Biochemist: The target is a DUF6292 family protein from Nocardia, possibly just one domain of it: METTAAVPLRRDDAHRPYGAAVIDALQRAGLTVLSCDYGADDDRDMCFGLVETLGGDQIEVGWSEVEGWSWVSWSESRGNEPTGYGWFDLPLVPMPDAAAVAIRHRLGLAPVHAAPIWTPPPGYDSATPSLPDSENNEATDAALAIYLTHPAWTAGQPSSTHGLPPNAVGRAGEGHGE

The starting design is a 73-residue minibinder: RYVVLREGNRFLVVSASPDDPRRPKAVRGRPLPDDPDRFEVRLRIRDGRRIKAVVMIVDKDAKILDAEELEEQ

The two are predicted to dock like this:
């Protein structure tokens, strides 16, 4: 059995493994993700469009490294004006399944039970980055980096042994213990 | 143009333009030292190949009182 070390990403992409894990959790929770858009022009953020609606209104769910999980709704019949908004009562980088539960609850849907498909590393505390700001990213970077090993991310990424360019894959720790 | 949505010091800024893709930006507002019912809200937006800093002054009802765009190189 071989263990492959997680590969670090550039800062502007470092939230993508977490986003993949959240999409997986949303889908396992029975929600349909229409779109996911990642940004890092300022703060790192991401936004998920869902098929499911809030009382007939379209909803987008967002994550920001400085303000956490939020949502905005709108109705096509009322133009581009928001019809609702709010923030979720969640840590900054909650377990993806906890985010999916909160999102289902906001949509008024019954709870679902799904067995986890991934266990975080020992010592992981999903409540640790609770109120970071954009000037202090260390706890956030650490929390995001644990998702480099999440199956939703690794299934979509080739390993370096399969021809992935070396500069896209930081393998500094892989020589350890060999 | 922009719609600002507020809860405490937490802000969402959404384009009100019907032609723009909907993408709310969650940002932190900073209360003004001289008026705690007014907030400075800063965000960066992409305008073509440029990034512009947008600085707004908003009140407690999320009304935009002033806005300034600053180009960044």
């Amino acid at each position: 059995m071989e263990t492959t070390a997680a590969v670090p990403l550039r800062r502007d992409d470092a939230h993508r493994p977490y986003g993949a894990a959240v999409i997986d959790a949303l889908q396992r929770a029975g929600l349909t993700v229409l779109s996911c858009d990642y940004g890092a022009d300022d703060d790192r953020d991401m936004c998920f469009g869902l098929v499911e609606t809030l009382g007939g209104d379209q909803i987008e769910v967002g994550w920001s490294e400085v303000e956490g999980w939020s949502w905005v709704s709108w109705s096509e019949s009322r133009g581009n004006e928001p019809t609702g908004y709010g923030w979720f009562d969640l840590p900054l980088v909650p377990m993806p399944d906890a985010a999916a539960v909160a999102i289902r609850h906001r949509l008024g849907l019954a709870p679902v039970h799904a067995a986890p498909i991934w266990t975080p590393p020992p010592g992981y505390d999903s409540a640790t980055p609770s109120l970071p700001d954009s000037e202090n990213n260390e706890a956030t970077d650490a929390a995001l980096a644990i998702y480099l090993t999440h199956p939703a991310w690794t299934a979509g990424q080739p390993s370096s042994t399969h021809g992935l360019p070396p500069n896209a894959v930081g393998r500094a720790g892989e020589g350890h213990g060999e | 143009r922009y719609v600002v949505l507020r809860e405490g010091n937490r802000f969402l800024v959404v384009s009100a333009s019907p032609d723009d893709p909907r993408r709310p930006k969650a940002v932190r507002g900073r209360p003004l030292p001289d008026d705690p019912d007014r907030f400075e809200v800063r965000l960066r937006i992409r305008d073509g190949r440029r990034i512009k800093a947008v600085v707004m002054i908003v009140d407690k009802d999320a009304k935009i009182l002033d806005a300034e765009e600053l180009e960044e190189q």

Where do they meet?

Structural biologist: Every structure and binding outcome here is a computed prediction, not a measurement. The site lies mostly on target strands. Its V72, P82, Y85 and W87 offer nonpolar surface to the binder's first two strands, while its acidic D37, D41, D42, D45 and E67 pair with binder arginines and a lysine.

Biochemist: The first round makes the binder mutations D19N and R22P. Are they likely to harm binding?

Structural biologist: Yes, the prediction is far worse, with no reliable placement of the binder. Both sit in a loop. D19 has no lasting target contact, whereas R22 rests against target W74 and hydrogen-bonds to N80. Proline cannot donate that bond, but neither mutation can be blamed individually.

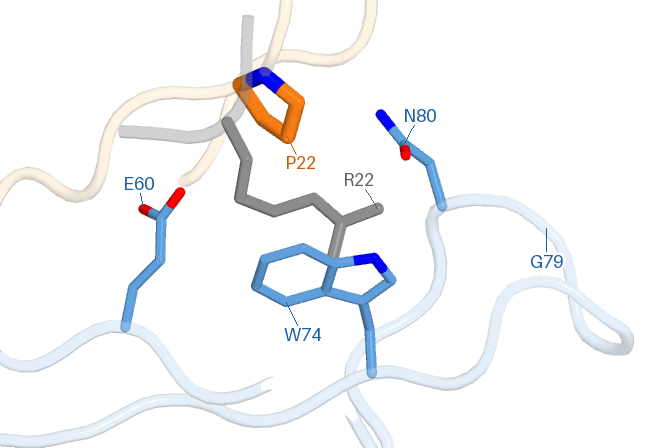
R22P, overlaid on the earlier pose near target W74 and N80, with the old side chain gray, the new orange and target residues blue. These views use one predicted model apiece and draw its polar contacts as dashes; the description keeps to bonds found in a majority of the models.

Biochemist: What affinity change is expected from L5F with L12I?

Structural biologist: A large predicted decrease, and the pose becomes uncertain. L5, on the first strand, meets target V72, P82 and Y85; L12, on the second, meets S70, Y85 and W87. Both replacements stay hydrophobic, and the contacts don't explain the loss.

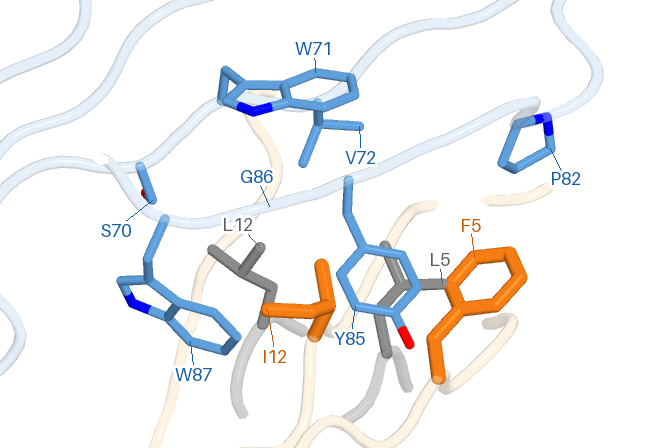
L5F and L12I beside target V72, P82, Y85 and W87.

Biochemist: Which way does affinity move with R6K, R10Q and V14I?

Structural biologist: Sharply downward in the prediction, again without a dependable pose. R6 bonds to target Y85 through its backbone, V14 touches P82, and R10 forms a salt bridge with E67. Glutamine lacks the charge for that bridge, which may contribute.

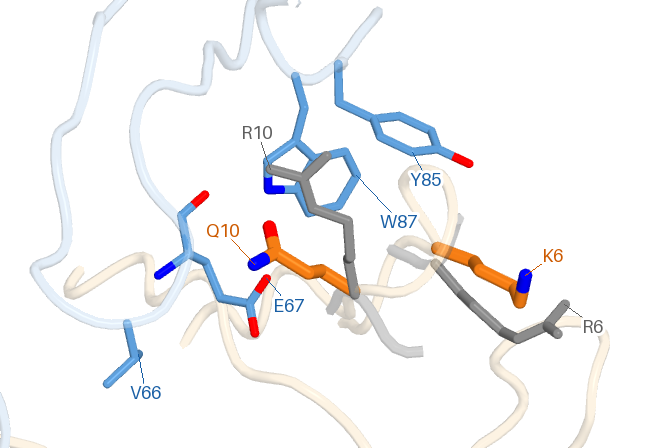
R6K and R10Q, overlaid on the earlier pose near target E67, Y85 and W87.

Biochemist: Do F11V and A26L leave affinity intact?

Structural biologist: No, predicted affinity drops steeply and no convincing complex emerges. F11 only grazes target W87, while A26, on the third strand, sits against E67. Leucine might crowd that spot, or losing phenylalanine might unsettle the binder's fold.

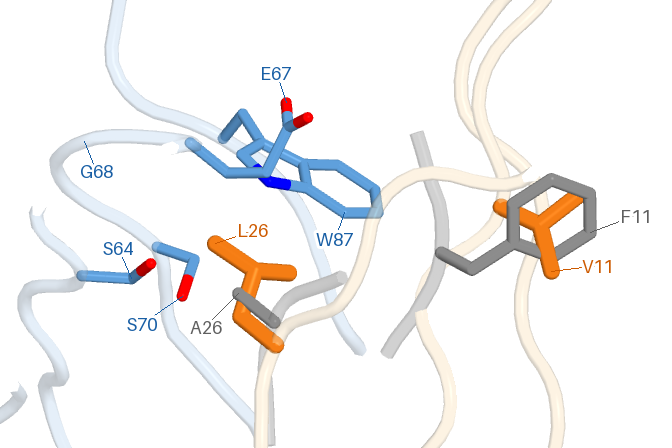
F11V and A26L, overlaid on the earlier pose near target E67 and W87.

Biochemist: Is the L5F, A16T, P24H variant a tighter or looser binder?

Structural biologist: Much tighter, as modelled, and it becomes the working design. The pose shifts. P24, on the third strand, touches just target V72; histidine there lies along E60, V61, S70, W71 and V72 and hydrogen-bonds to E60 and S70. Its backbone also bonds to E60, plausibly helped by an amide hydrogen that proline lacks.

In the loop, T16 turns a faint contact with target N80 into a backbone hydrogen bond. F5 keeps P82 and Y85 but leaves V72, which binder V14 picks up. Binder R22 now pairs with target D37 and D45. Position 24 gains the most contact, though the mutations share the credit.

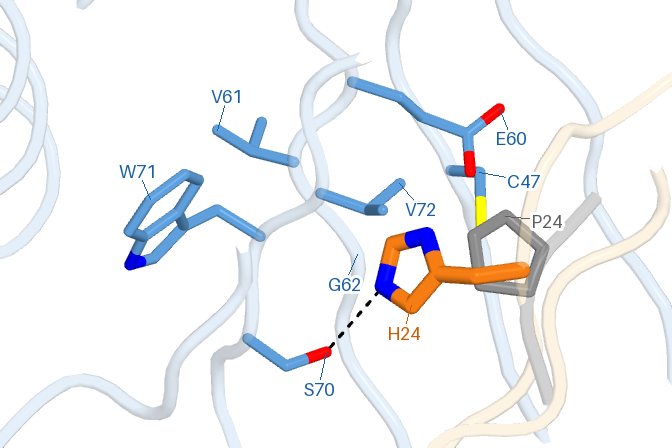
P24H among target E60, V61, S70, W71 and V72.

Biochemist: Are R22Q, A26V and R28M likely to be harmful?

Structural biologist: Yes, binding is predicted to weaken. Q22 trades the salt bridges to target D37 and D45 for a hydrogen bond to D45. M28 still touches E67 but cannot pair with its charge. V26 adds contact with target W87, apparently too little to compensate.

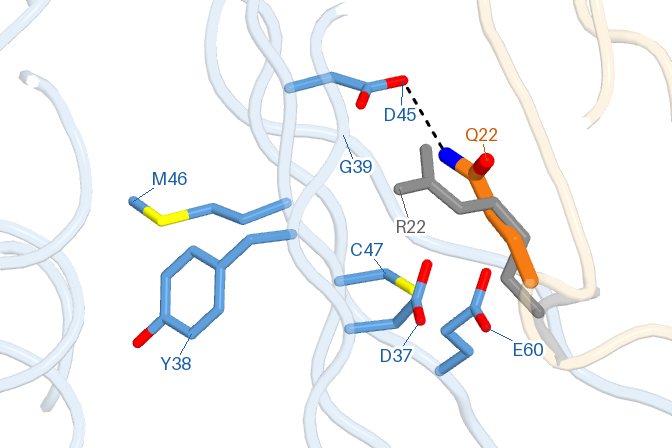
R22Q near target D37, D45 and C47.

Biochemist: What change is expected from L12I with S17A?

Structural biologist: None to speak of in predicted affinity, so the working design stands. I12 keeps target Y85 and W87 and adds G86, while loop position 17 only brushes N80 either way. L12I, part of an earlier steep loss, seems tolerated in this setting.

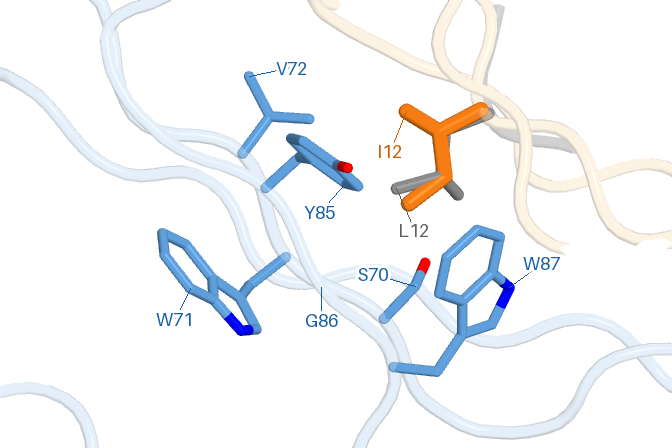
L12I against target Y85, G86 and W87.

Biochemist: Where does affinity go with F5M and R44Q?

Structural biologist: Downward, the prediction says. M5 reaches the same target P82 and Y85, though a flexible chain may fit those rings less well than phenylalanine. On the fourth strand, Q44 keeps contact with target D42 but loses arginine's hydrogen bonds to D41 and D42. Either could matter.

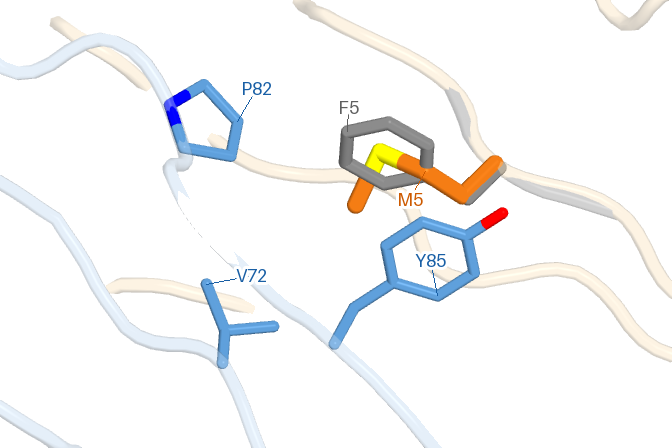
F5M beside target P82 and Y85.

Biochemist: Does affinity survive V14A, K25N and L43M intact?

Structural biologist: No, the computed affinity falls. Alanine scarcely reaches target V72 and P82, which valine covers, and N25 gives up lysine's salt bridge to D42. Position 43 is marginal before and out of contact after. Lost packing and lost charge are both plausible causes.

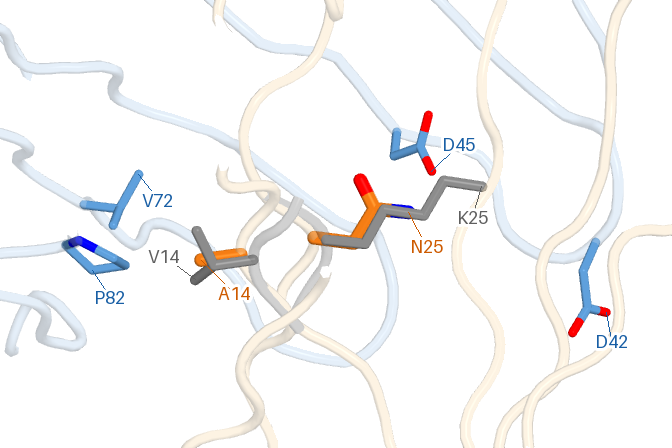
V14A and K25N with target D42, D45, V72 and P82.

Biochemist: Tighter or looser with D20Q and H24Y?

Structural biologist: Tighter by prediction, and both join the working design. Y24 gives up histidine's hydrogen bonds to target E60 but keeps one to S70 and bonds to the backbone of G62, S70 and W71. Its ring still lies against E60, W71 and V72. The longer, hydroxyl-tipped side chain seems to suit these backbone groups. Loop position 20 has no lasting contact either way, although removing its negative charge could help near an acidic target.

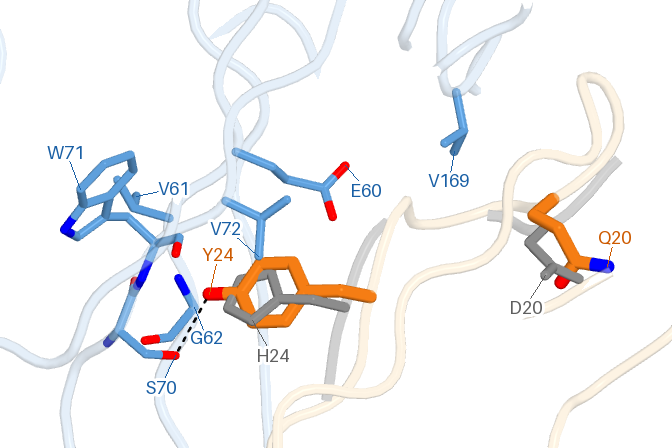
H24Y and D20Q, with target E60, G62, S70, W71 and V72.

Biochemist: Would R22L, R28H and L43Y be likely to hurt?

Structural biologist: Yes, the variant is predicted to bind less well. L22 leaves target D37 and D45 for the nonpolar V72, W74 and P82. H28 hydrogen-bonds to E67 but loses the salt bridge and the contact with V66. Y43, like leucine, hardly meets D42. As in round six, replacing both arginines accompanies a loss.

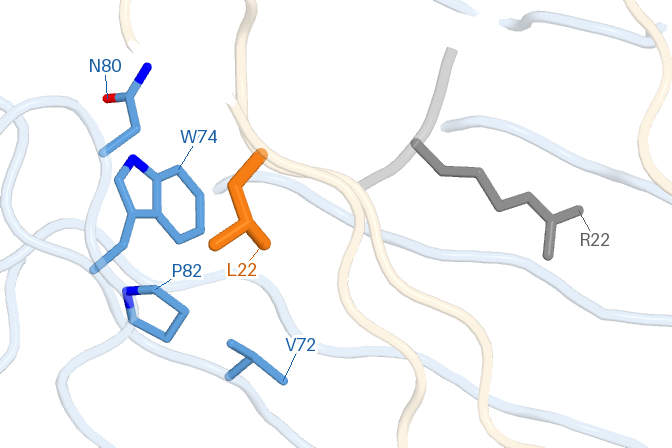
R22L beside target V72, W74 and P82, with the old binder overlaid on the new pose.

Biochemist: What is the expected change for L12I with R22P?

Structural biologist: Essentially none in predicted affinity, and neither is kept. The pose shifts, I12 exchanges target V72 for G86, and P22 abandons the salt bridges to settle against W74 and N80. So this design can do without arginine at 22. That makes R28 the likelier suspect in rounds six and eleven, without isolating it.

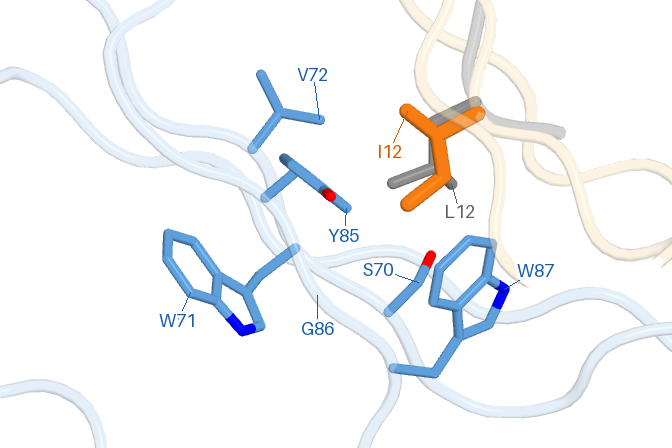
L12I near target V72, Y85, G86 and W87.

Biochemist: In which direction do F5I, L12K and L43V take affinity?

Structural biologist: Down, as computed. I5 retains target P82 and Y85, and position 43 stays peripheral. K12 hydrogen-bonds to the backbone of target W71 and G86 but loses Y85. Placing a charge in this nonpolar patch may cost more than those bonds return, and removing the ring at 5 may contribute.

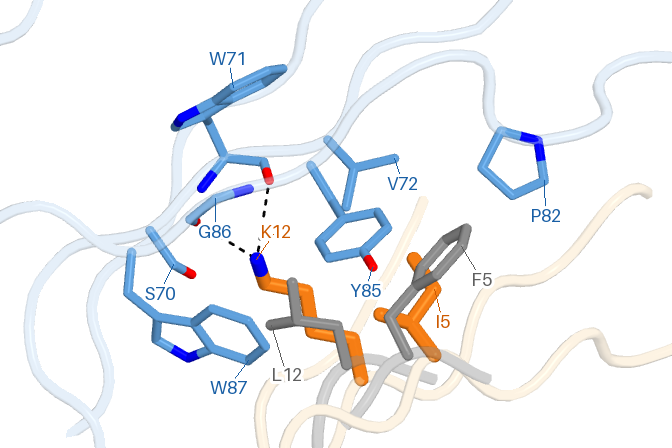
F5I and L12K among target W71, P82, Y85, G86 and W87.

Biochemist: Is affinity preserved with V3T and L12I?

Structural biologist: No, it is predicted to drop. T3, on the first strand, still meets target P82, and I12 keeps leucine's partners, but the pose shifts and binder T16 loses target N80. Since L12I appears in variants that hold level, I suspect threonine's hydroxyl is a poor match for the nonpolar proline.

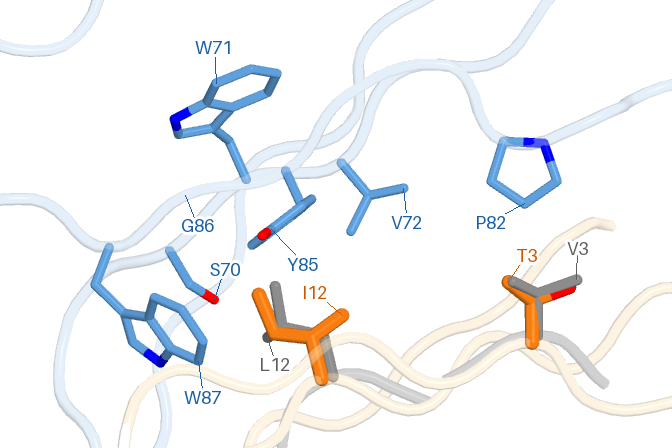
V3T and L12I with target V72, P82, Y85 and W87.

Biochemist: Do L12I and Y24H make a tighter or looser binder?

Structural biologist: Looser, according to the prediction. I12 loses target V72. H24 recovers its hydrogen bonds to E60 but gives up tyrosine's bonds to the backbone of G62, S70 and W71. Q20 is still present, which suggests tyrosine drives the gain in round ten, though L12I clouds the comparison.

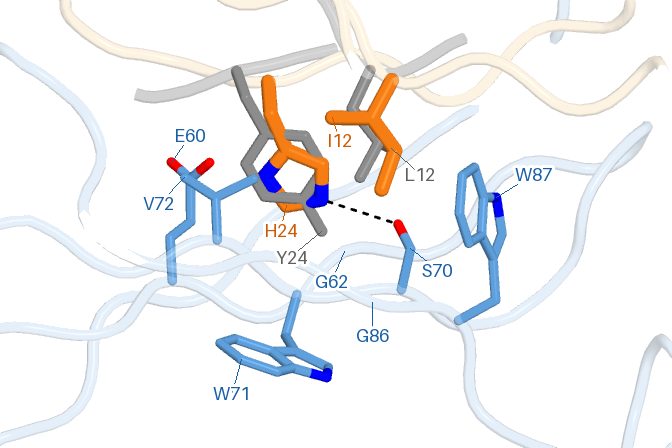
Y24H and L12I near target E60, G62, S70, W71 and W87.

Biochemist: Which design comes out best overall?

Structural biologist: The one from round ten, carrying L5F, A16T, D20Q and P24Y relative to the start. It is predicted to bind far better, with a confidently modelled interface: RYVVFREGNRFLVVSTSPDQPRRYKAVRGRPLPDDPDRFEVRLRIRDGRRIKAVVMIVDKDAKILDAEELEEQ

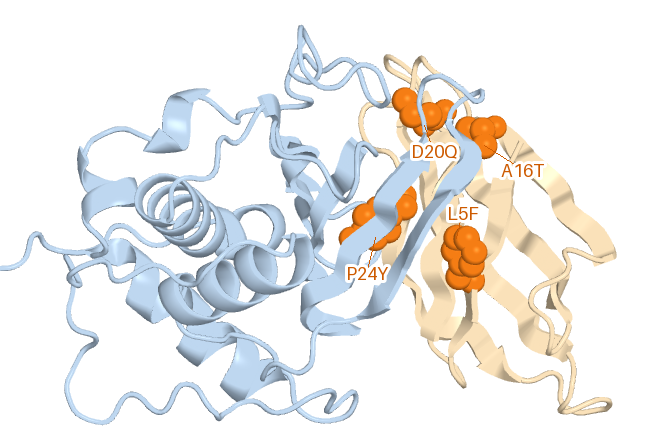
The final complex, with the target pale blue, the binder pale orange and side chains that differ from the start as orange spheres.

Biochemist: What does this target want from a binder?

Structural biologist: The predictions favor tyrosine at binder position 24, combining ring packing with hydrogen bonds to the target backbone around G62, S70 and W71. They favor nonpolar side chains over target V72, P82, Y85 and W87: valine at 3 and 14, phenylalanine at 5 and leucine at 12, where isoleucine is sometimes tolerated. Binder T16 adds a backbone bond to target N80.

Positive charges suit the acidic regions, with binder R28 facing target E67, and K25, R44 and R46 facing D41 or D42. Binder position 22 is more negotiable.

The predictions argue against polar or charged residues at 3 and 12, shrinking 14, and removing the charges at 25, 28 or 44. Those mutations all come in combinations, so each warning is an inference.